Student: How does a binder grip a helix that mixes greasy side chains with charges of both signs? That is the problem posed by this site on a Leptospira phosphoglucomutase/phosphomannomutase C-terminal domain protein.

The target sequence is MEGSAGKEKIRKSLESLRTADLLGKKIHQRKIVGVLDYKTQTAKGNASKTAFSGCPSSDVIQVILEGNAKLTIRPSGTEPKIKIYSSFQSLKAPKSKEEIRNLTEGLLSEIRISEEIFLTLAGLS

The starting nanobody is EVQLVESGGGLVQAGGSLGLSCSASGLIDPPYRMGWYRQAPGKQREFVARIYDTGFKLYADTVKGRFTISRDNAKNTVYLQMNSLKPEDTAVYYCSSRDERGRDYWGQGTLVTVSS

The two are predicted to dock like this:
Amino acid sequence: MEGSAGKEKIRKSLESLRTADLLGKKIHQRKIVGVLDYKTQTAKGNASKTAFSGCPSSDVIQVILEGNAKLTIRPSGTEPKIKIYSSFQSLKAPKSKEEIRNLTEGLLSEIRISEEIFLTLAGLS
Amino acid sequence: EVQLVESGGGLVQAGGSLGLSCSASGLIDPPYRMGWYRQAPGKQREFVARIYDTGFKLYADTVKGRFTISRDNAKNTVYLQMNSLKPEDTAVYYCSSRDERGRDYWGQGTLVTVSS
Repeated sequence: MEGSAGKEKIRKSLESLRTADLLGKKIHQRKIVGVLDYKTQTAKGNASKTAFSGCPSSDVIQVILEGNAKLTIRPSGTEPKIKIYSSFQSLKAPKSKEEIRNLTEGLLSEIRISEEIFLTLAGLS
Repeated sequence: EVQLVESGGGLVQAGGSLGLSCSASGLIDPPYRMGWYRQAPGKQREFVARIYDTGFKLYADTVKGRFTISRDNAKNTVYLQMNSLKPEDTAVYYCSSRDERGRDYWGQGTLVTVSS
């Protein structure tokens, strides 16, 4: 997707997420419990408007998931591309090297799948 | 060994309906997504429908409103109900799944022929 057509698709996708009823929807293993829209500076669910303090308006949507995992989507400033940022942590503490490896692999898998589903909800997959 | 087996293909007149099913066996974990693709003669394989373990569904524009995907997670089985069939729907339909490690599995395909 190139040029003005690509930018328009991205704009429509972000507006679609903005108007979607996201609270309570699952992204893989976790429900969306909060939504932050940095363009309209609105917060829904387990999210606070204090996140916007000192922030200029920007075309960014962040969802907060169970266990305080986060997915953030924004357009690239210079290219007709979308950027996704993920912040996930393990729900349980490992007790051995084998558990650390298994939890790490599981977390990477969860991140990958969660990003795929988030893009699909945005209409960009 | 993971195996996906499609069933339900056949010959049907335009305007008719057909139900496909696909059973997955040999899986260690339930796949996080299952879906259907199709390939008409002389064309590239194209996406038809996908369903996630969360229940979220996605359809190709060409089948939206006519096809319904559903899933039985306990049986690792995915279904495709095809209504209002058109000759353009004639294709070999392939079941697919993706496990949590990112591995893709495909069935052998089932032929659907829609006569005018």

Tutor: It has to cover nonpolar surface while finding partners for any charges it buries. The target helix carries R112, I113, E116, I117 and T120, with K25 and H28 nearby. Numbering is sequential along each chain, without an antibody scheme. All structures and outcomes here come from computation, not experiment.

Student: Binder T54, in CDR2, rests against target K26 and H28. Does T54D give the target a stronger partner?

Tutor: Yes, a stronger one is predicted, and T54D is kept. D54 hydrogen-bonds to target H28. The pose also shifts, bringing binder Y37 and F47 onto target S125 and T120 while other contacts break, so the new bond may be only part of the reason.

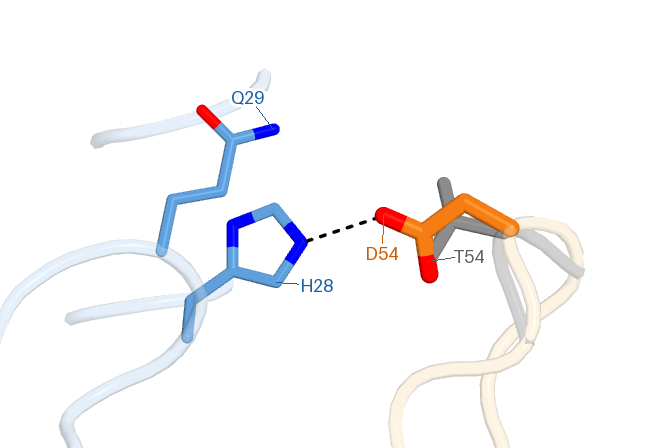
T54D is shown by target H28 and Q29, with the old binder laid onto the new pose, the old side chain gray, the new one orange and target residues blue. These views use one predicted model apiece and draw its polar contacts as dashes; the text follows the consensus of the predictions, so the two can differ.

Student: Binder F56 now lies against target H28 and I117. Does F56Y leave binding better or worse?

Tutor: Worse, by prediction, so F56 stays. Tyrosine touches the same residues, but binder D61 loses its salt bridge to target K25, which may explain the drop.

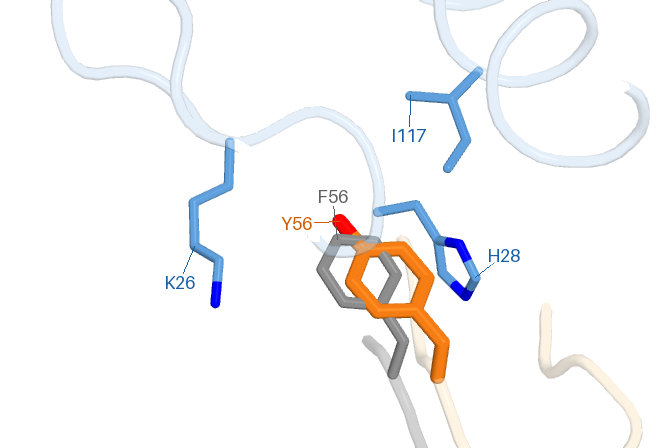
F56Y is shown with target K26, H28 and I117.

Student: Binder Y52 touches target I113 and I117 and hydrogen-bonds to E116, while binder D54 bonds to target H28. With Y52N and D54Y, does the binder become less sticky?

Tutor: Yes, far less sticky in the model, and both are dropped. No reliable pose emerges. Losing a ring over the isoleucines could hurt, as could added bulk at 54.

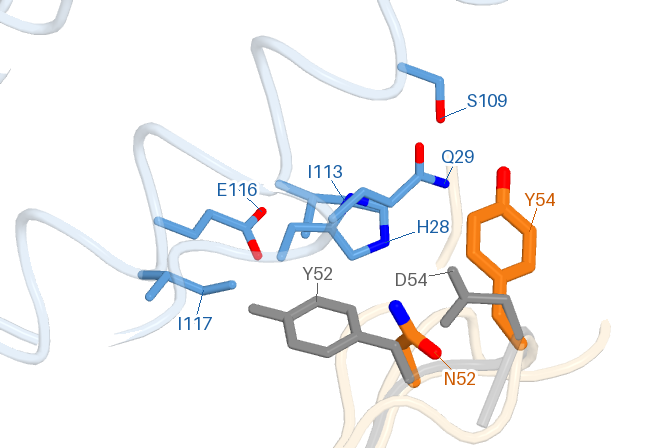
Y52N and D54Y are laid onto the earlier pose near target H28, I113, E116 and I117.

Student: In CDR1, Y32 touches target R112 and hydrogen-bonds to E116, with which binder R33 forms a salt bridge. After Y32D and R33Y, does binding go down?

Tutor: Yes, predicted binding falls steeply, and neither is kept. The binder cannot be placed with confidence. Removing a positive charge and adding a negative one beside target E116 is plausibly unfavorable.

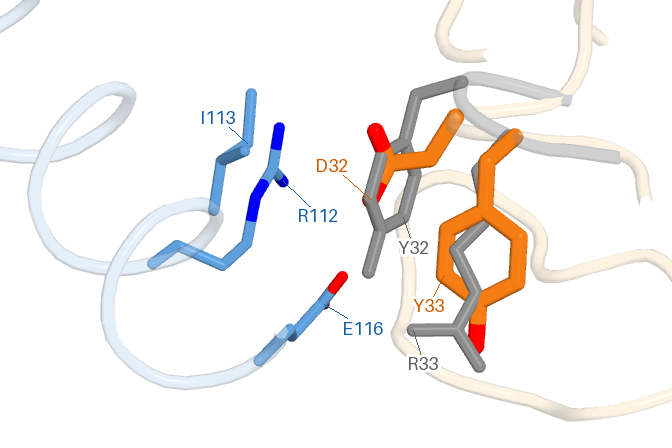
Y32D and R33Y are laid onto the earlier pose near target R112, I113 and E116.

Student: Binder Y32 sits on target R112 and E116, and binder F56 on target H28 and I117. Do Y32L and F56Y make a stronger partner than the best design so far?

Tutor: No, a much weaker one is predicted, with no dependable pose, so both are discarded. F56Y alone costs less, suggesting that losing the ring at 32 adds to the damage.

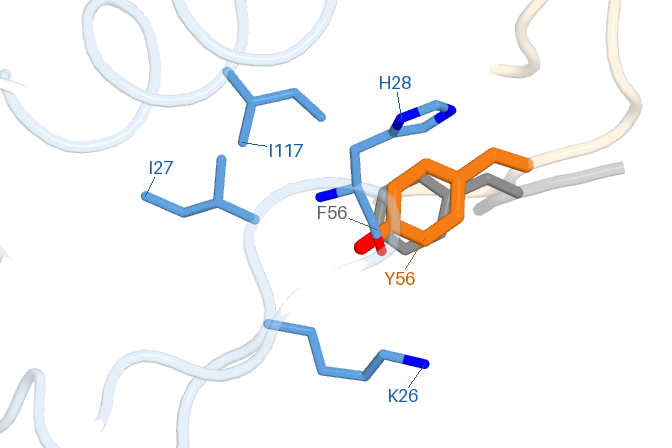
F56Y is shown with target K26, I27, H28 and I117.

Student: Binder Y32 and Y52 both lean on the helix and hydrogen-bond to target E116. Is binding better or worse with Y32L and Y52V?

Tutor: Far worse, as computed, and the variant is set aside. Its placement is uncertain, but smaller aliphatic side chains probably cover less of the helix, and they cannot make those bonds.

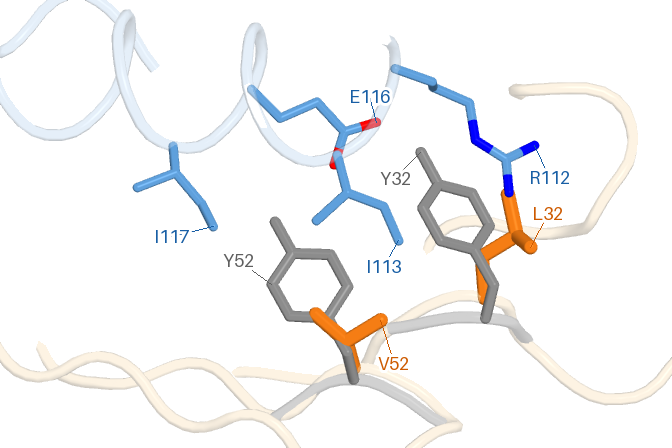
Y32L and Y52V are laid onto the earlier pose near target R112, I113, E116 and I117.

Student: Binder L58 touches target I117 and T120, and binder Y32 still meets target R112 and E116. Do Y32F and L58Y make the binder less sticky?

Tutor: No, it is predicted to be stickier, and both carry forward. F32 lies on target R112 and I113, Y58 keeps the leucine's partners, and binder R50 gains a salt bridge to target E116. The hydroxyl at 32 seems dispensable, though neither mutation can be credited alone.

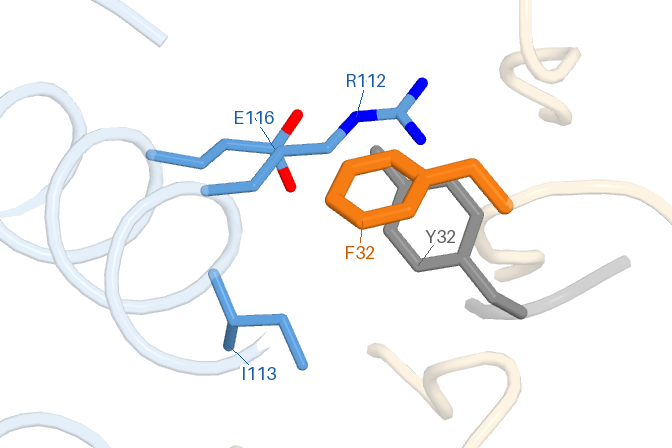
Y32F is shown with target R112, I113 and E116.

Student: Binder F56 touches target H28 and I117, and E100 in CDR3 has a backbone hydrogen bond with target R112. After F56Y and E100Q, does binding drop?

Tutor: No, modelled binding rises, and both are kept. The earlier contacts remain, while Y56 adds a hydrogen bond to the backbone of target H28 and Q100 adds one to target R112. Since F56Y alone hurts the earlier design, either E100Q outweighs it or the changed surroundings, including binder Y58, may suit it better.

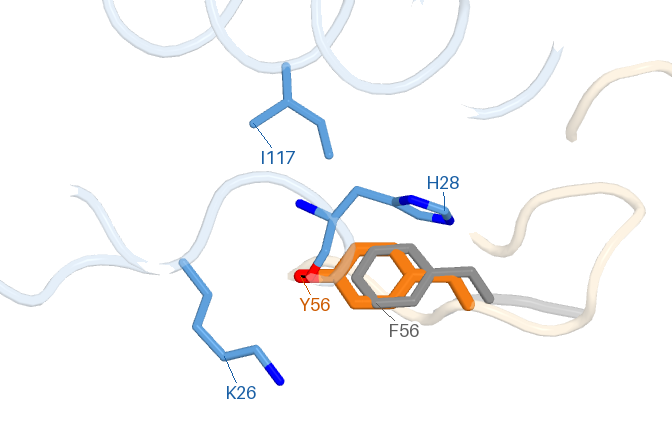
F56Y is shown beside target K26, H28 and I117.

Student: Binder F32 covers target R112 and I113, and R98 in CDR3 forms a salt bridge with target E116. Do F32Q and R98H give a stronger partner?

Tutor: No, the prediction is a far weaker one, without a trustworthy pose, and neither stays. The likely cost is giving up both a nonpolar ring and a dependable positive charge.

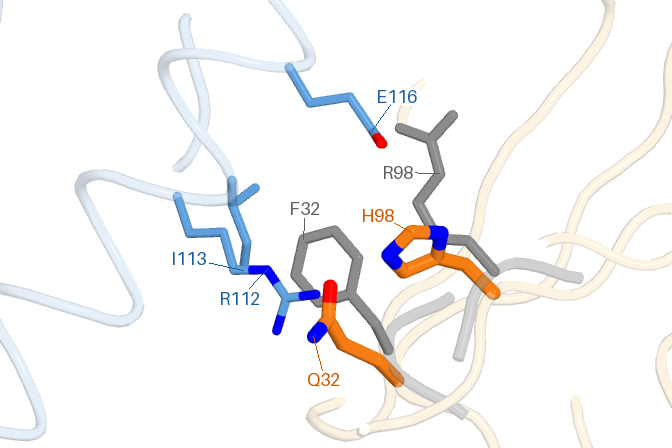
F32Q and R98H are laid onto the earlier pose near target R112, I113 and E116.

Student: Binder R33 has a salt bridge to target E116, and binder D54 a hydrogen bond to target H28. Do R33N and D54T leave binding better or worse?

Tutor: Better, by prediction, making this the best design so far. N33 hydrogen-bonds to target E116, the restored T54 only grazes target S109 and I113, and binder Y52 loses touch with target I117. These contacts do not readily explain the gain. Perhaps, with binder R50 and R98 already at that glutamate, another arginine is surplus.

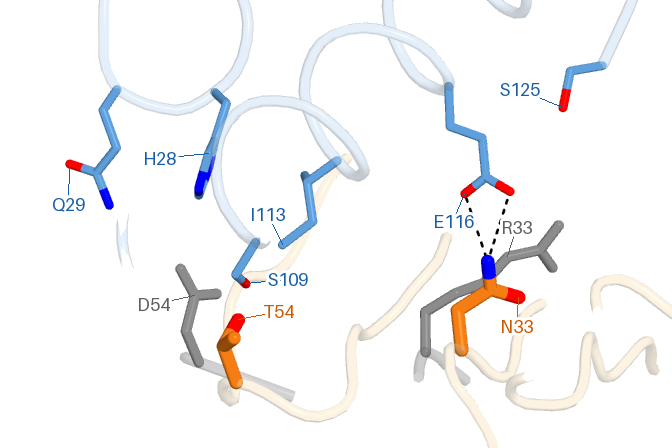
R33N and D54T are shown with target H28, S109, I113 and E116.

Student: Binder R50 forms a salt bridge with target E116 and hydrogen-bonds to T120, while binder D99 just brushes target R112. With R50V and D99Q, is the binder less sticky?

Tutor: Yes, much less in the model, so both are rejected. Neither new residue holds a steady contact. Losing the arginine's bonds is the likelier cause, though this variant does not isolate it.

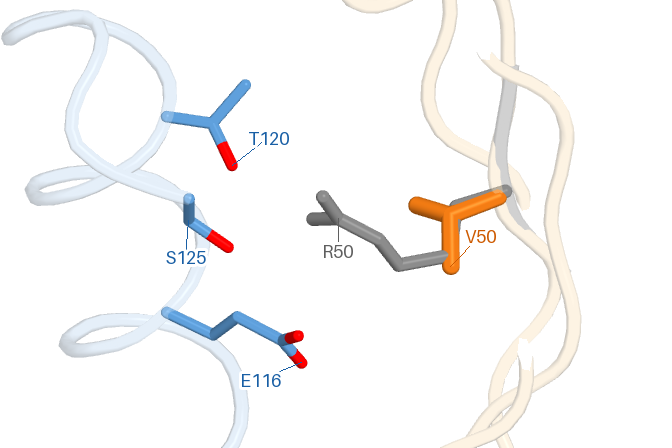
R50V is shown with target E116, T120 and S125.

Student: D29 in CDR1 has no lasting target contact, and G102 in CDR3 scarcely reaches target R112. After D29L and G102A, does binding go down?

Tutor: No, predicted binding stays level, and neither is adopted. Neither new residue engages the target steadily, which probably explains why.

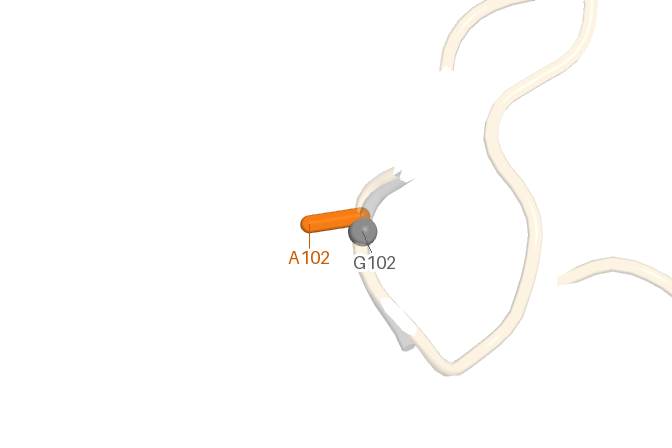
G102A is shown with no target residue close enough to draw.

Student: Binder I28 also lacks a stable contact. Does I28T, with G102A again at the fringe of target R112, give a stronger partner?

Tutor: No, an equivalent one is expected, so the best design so far stands. T28 and A102 both appear to lie outside the working interface.

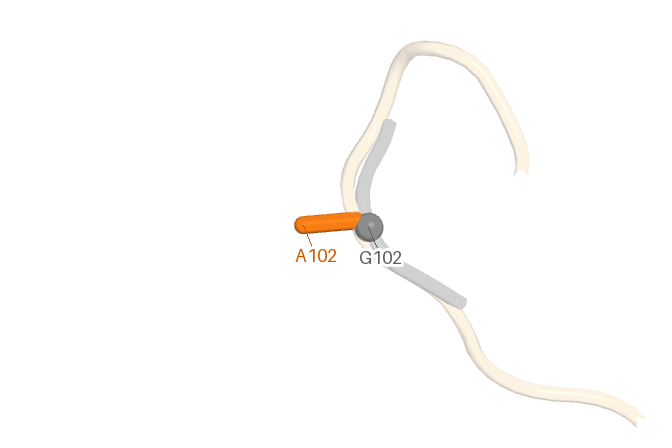
G102A is shown without any target residue in drawing range.

Student: Binder Y52 touches target I113 and bonds to E116, while binder Y56 rests on target H28 and bonds to its backbone. Is binding better or worse with Y52D and Y56N?

Tutor: Far worse, as modelled, so the tyrosines stay. No convincing pose is found. Short polar side chains probably cannot replace the rings, and D52 may repel target E116.

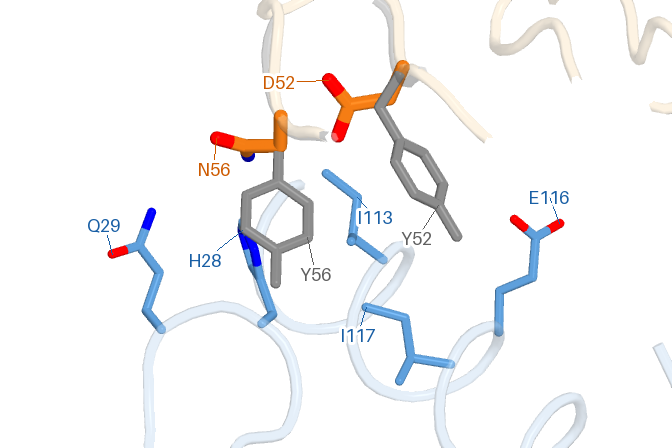
Y52D and Y56N are laid onto the earlier pose near target H28, I113, E116 and I117.

Student: Binder F32 lies on target R112 and I113, and binder Y58 on target I117 and T120. Do F32L and Y58L make the binder less sticky?

Tutor: Yes, far less, by prediction, and both are dropped. L32 retains only target R112, L58 only target I117, and binder Q100 loses its bonds to R112, although binder T54 gains contact with target I113. Leucine at 58 does reach T120 in earlier designs, so the lost coverage may depend on the combination.

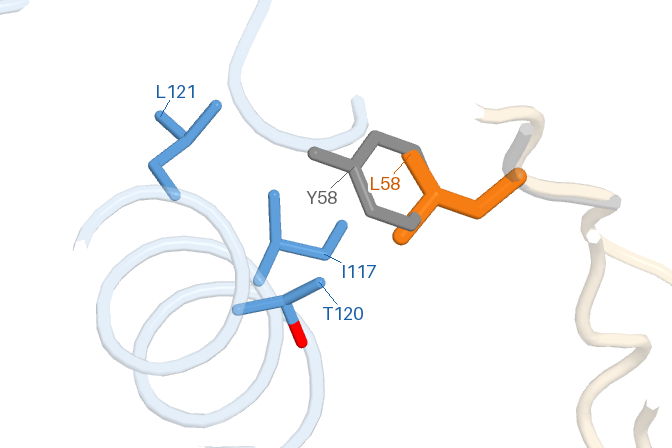
Y58L is shown with target I117, T120 and L121.

Student: Binder Y56 holds target H28, and binder Y58 spans target I117 and T120. After Y56H and Y58N, does binding fall?

Tutor: Yes, computed binding falls sharply, and neither is kept. H56 still touches and hydrogen-bonds to target H28, but N58 reaches only target I117. Reduced cover at T120 may matter, as may the lost bond to the H28 backbone.

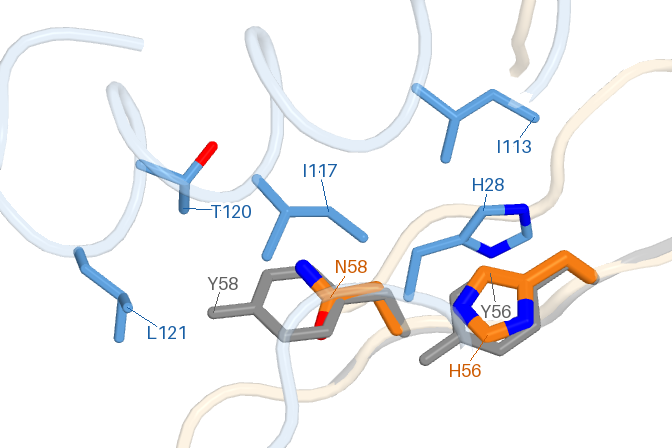
Y56H and Y58N are shown with target H28, I117 and T120.

Student: Which design is best overall?

Tutor: The one carrying Y32F, R33N, F56Y, L58Y and E100Q, with position 54 back to threonine. It is predicted to bind far better than the start, with a confidently modelled interface.

Its sequence is EVQLVESGGGLVQAGGSLGLSCSASGLIDPPFNMGWYRQAPGKQREFVARIYDTGYKYYADTVKGRFTISRDNAKNTVYLQMNSLKPEDTAVYYCSSRDQRGRDYWGQGTLVTVSS

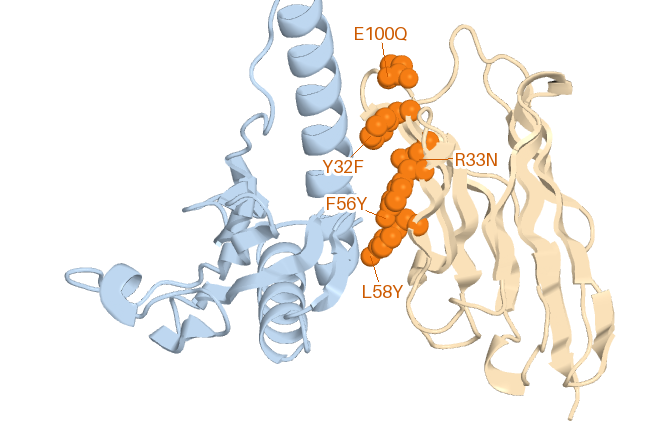
The whole final complex is shown with the target pale blue, the binder pale orange and side chains that differ from the start as orange spheres.

Student: What does this target want from a binder?

Tutor: The predictions favor aromatic cover along the helix: binder F32 on target R112 and I113, binder Y52 on target I113 and E116, and binder Y58 on target I117 and T120. They also favor surrounding target E116 with positive charges from binder R50 and R98 and neutral hydrogen bonds from N33 and Y52.

Around that core, binder Q100 bonds to target R112, and binder Y56 to target H28, although tyrosine's merit over phenylalanine there is unsettled. In the framework, D61 pairs with target K25, while Y37 and F47 rest on target S125 and T120.

The predictions argue against trading the rings for smaller side chains, placing acids beside target E116, or removing binder R50 or R98, though that evidence comes from paired mutations. They show little to gain from the mutations tried at binder positions 28, 29 and 102.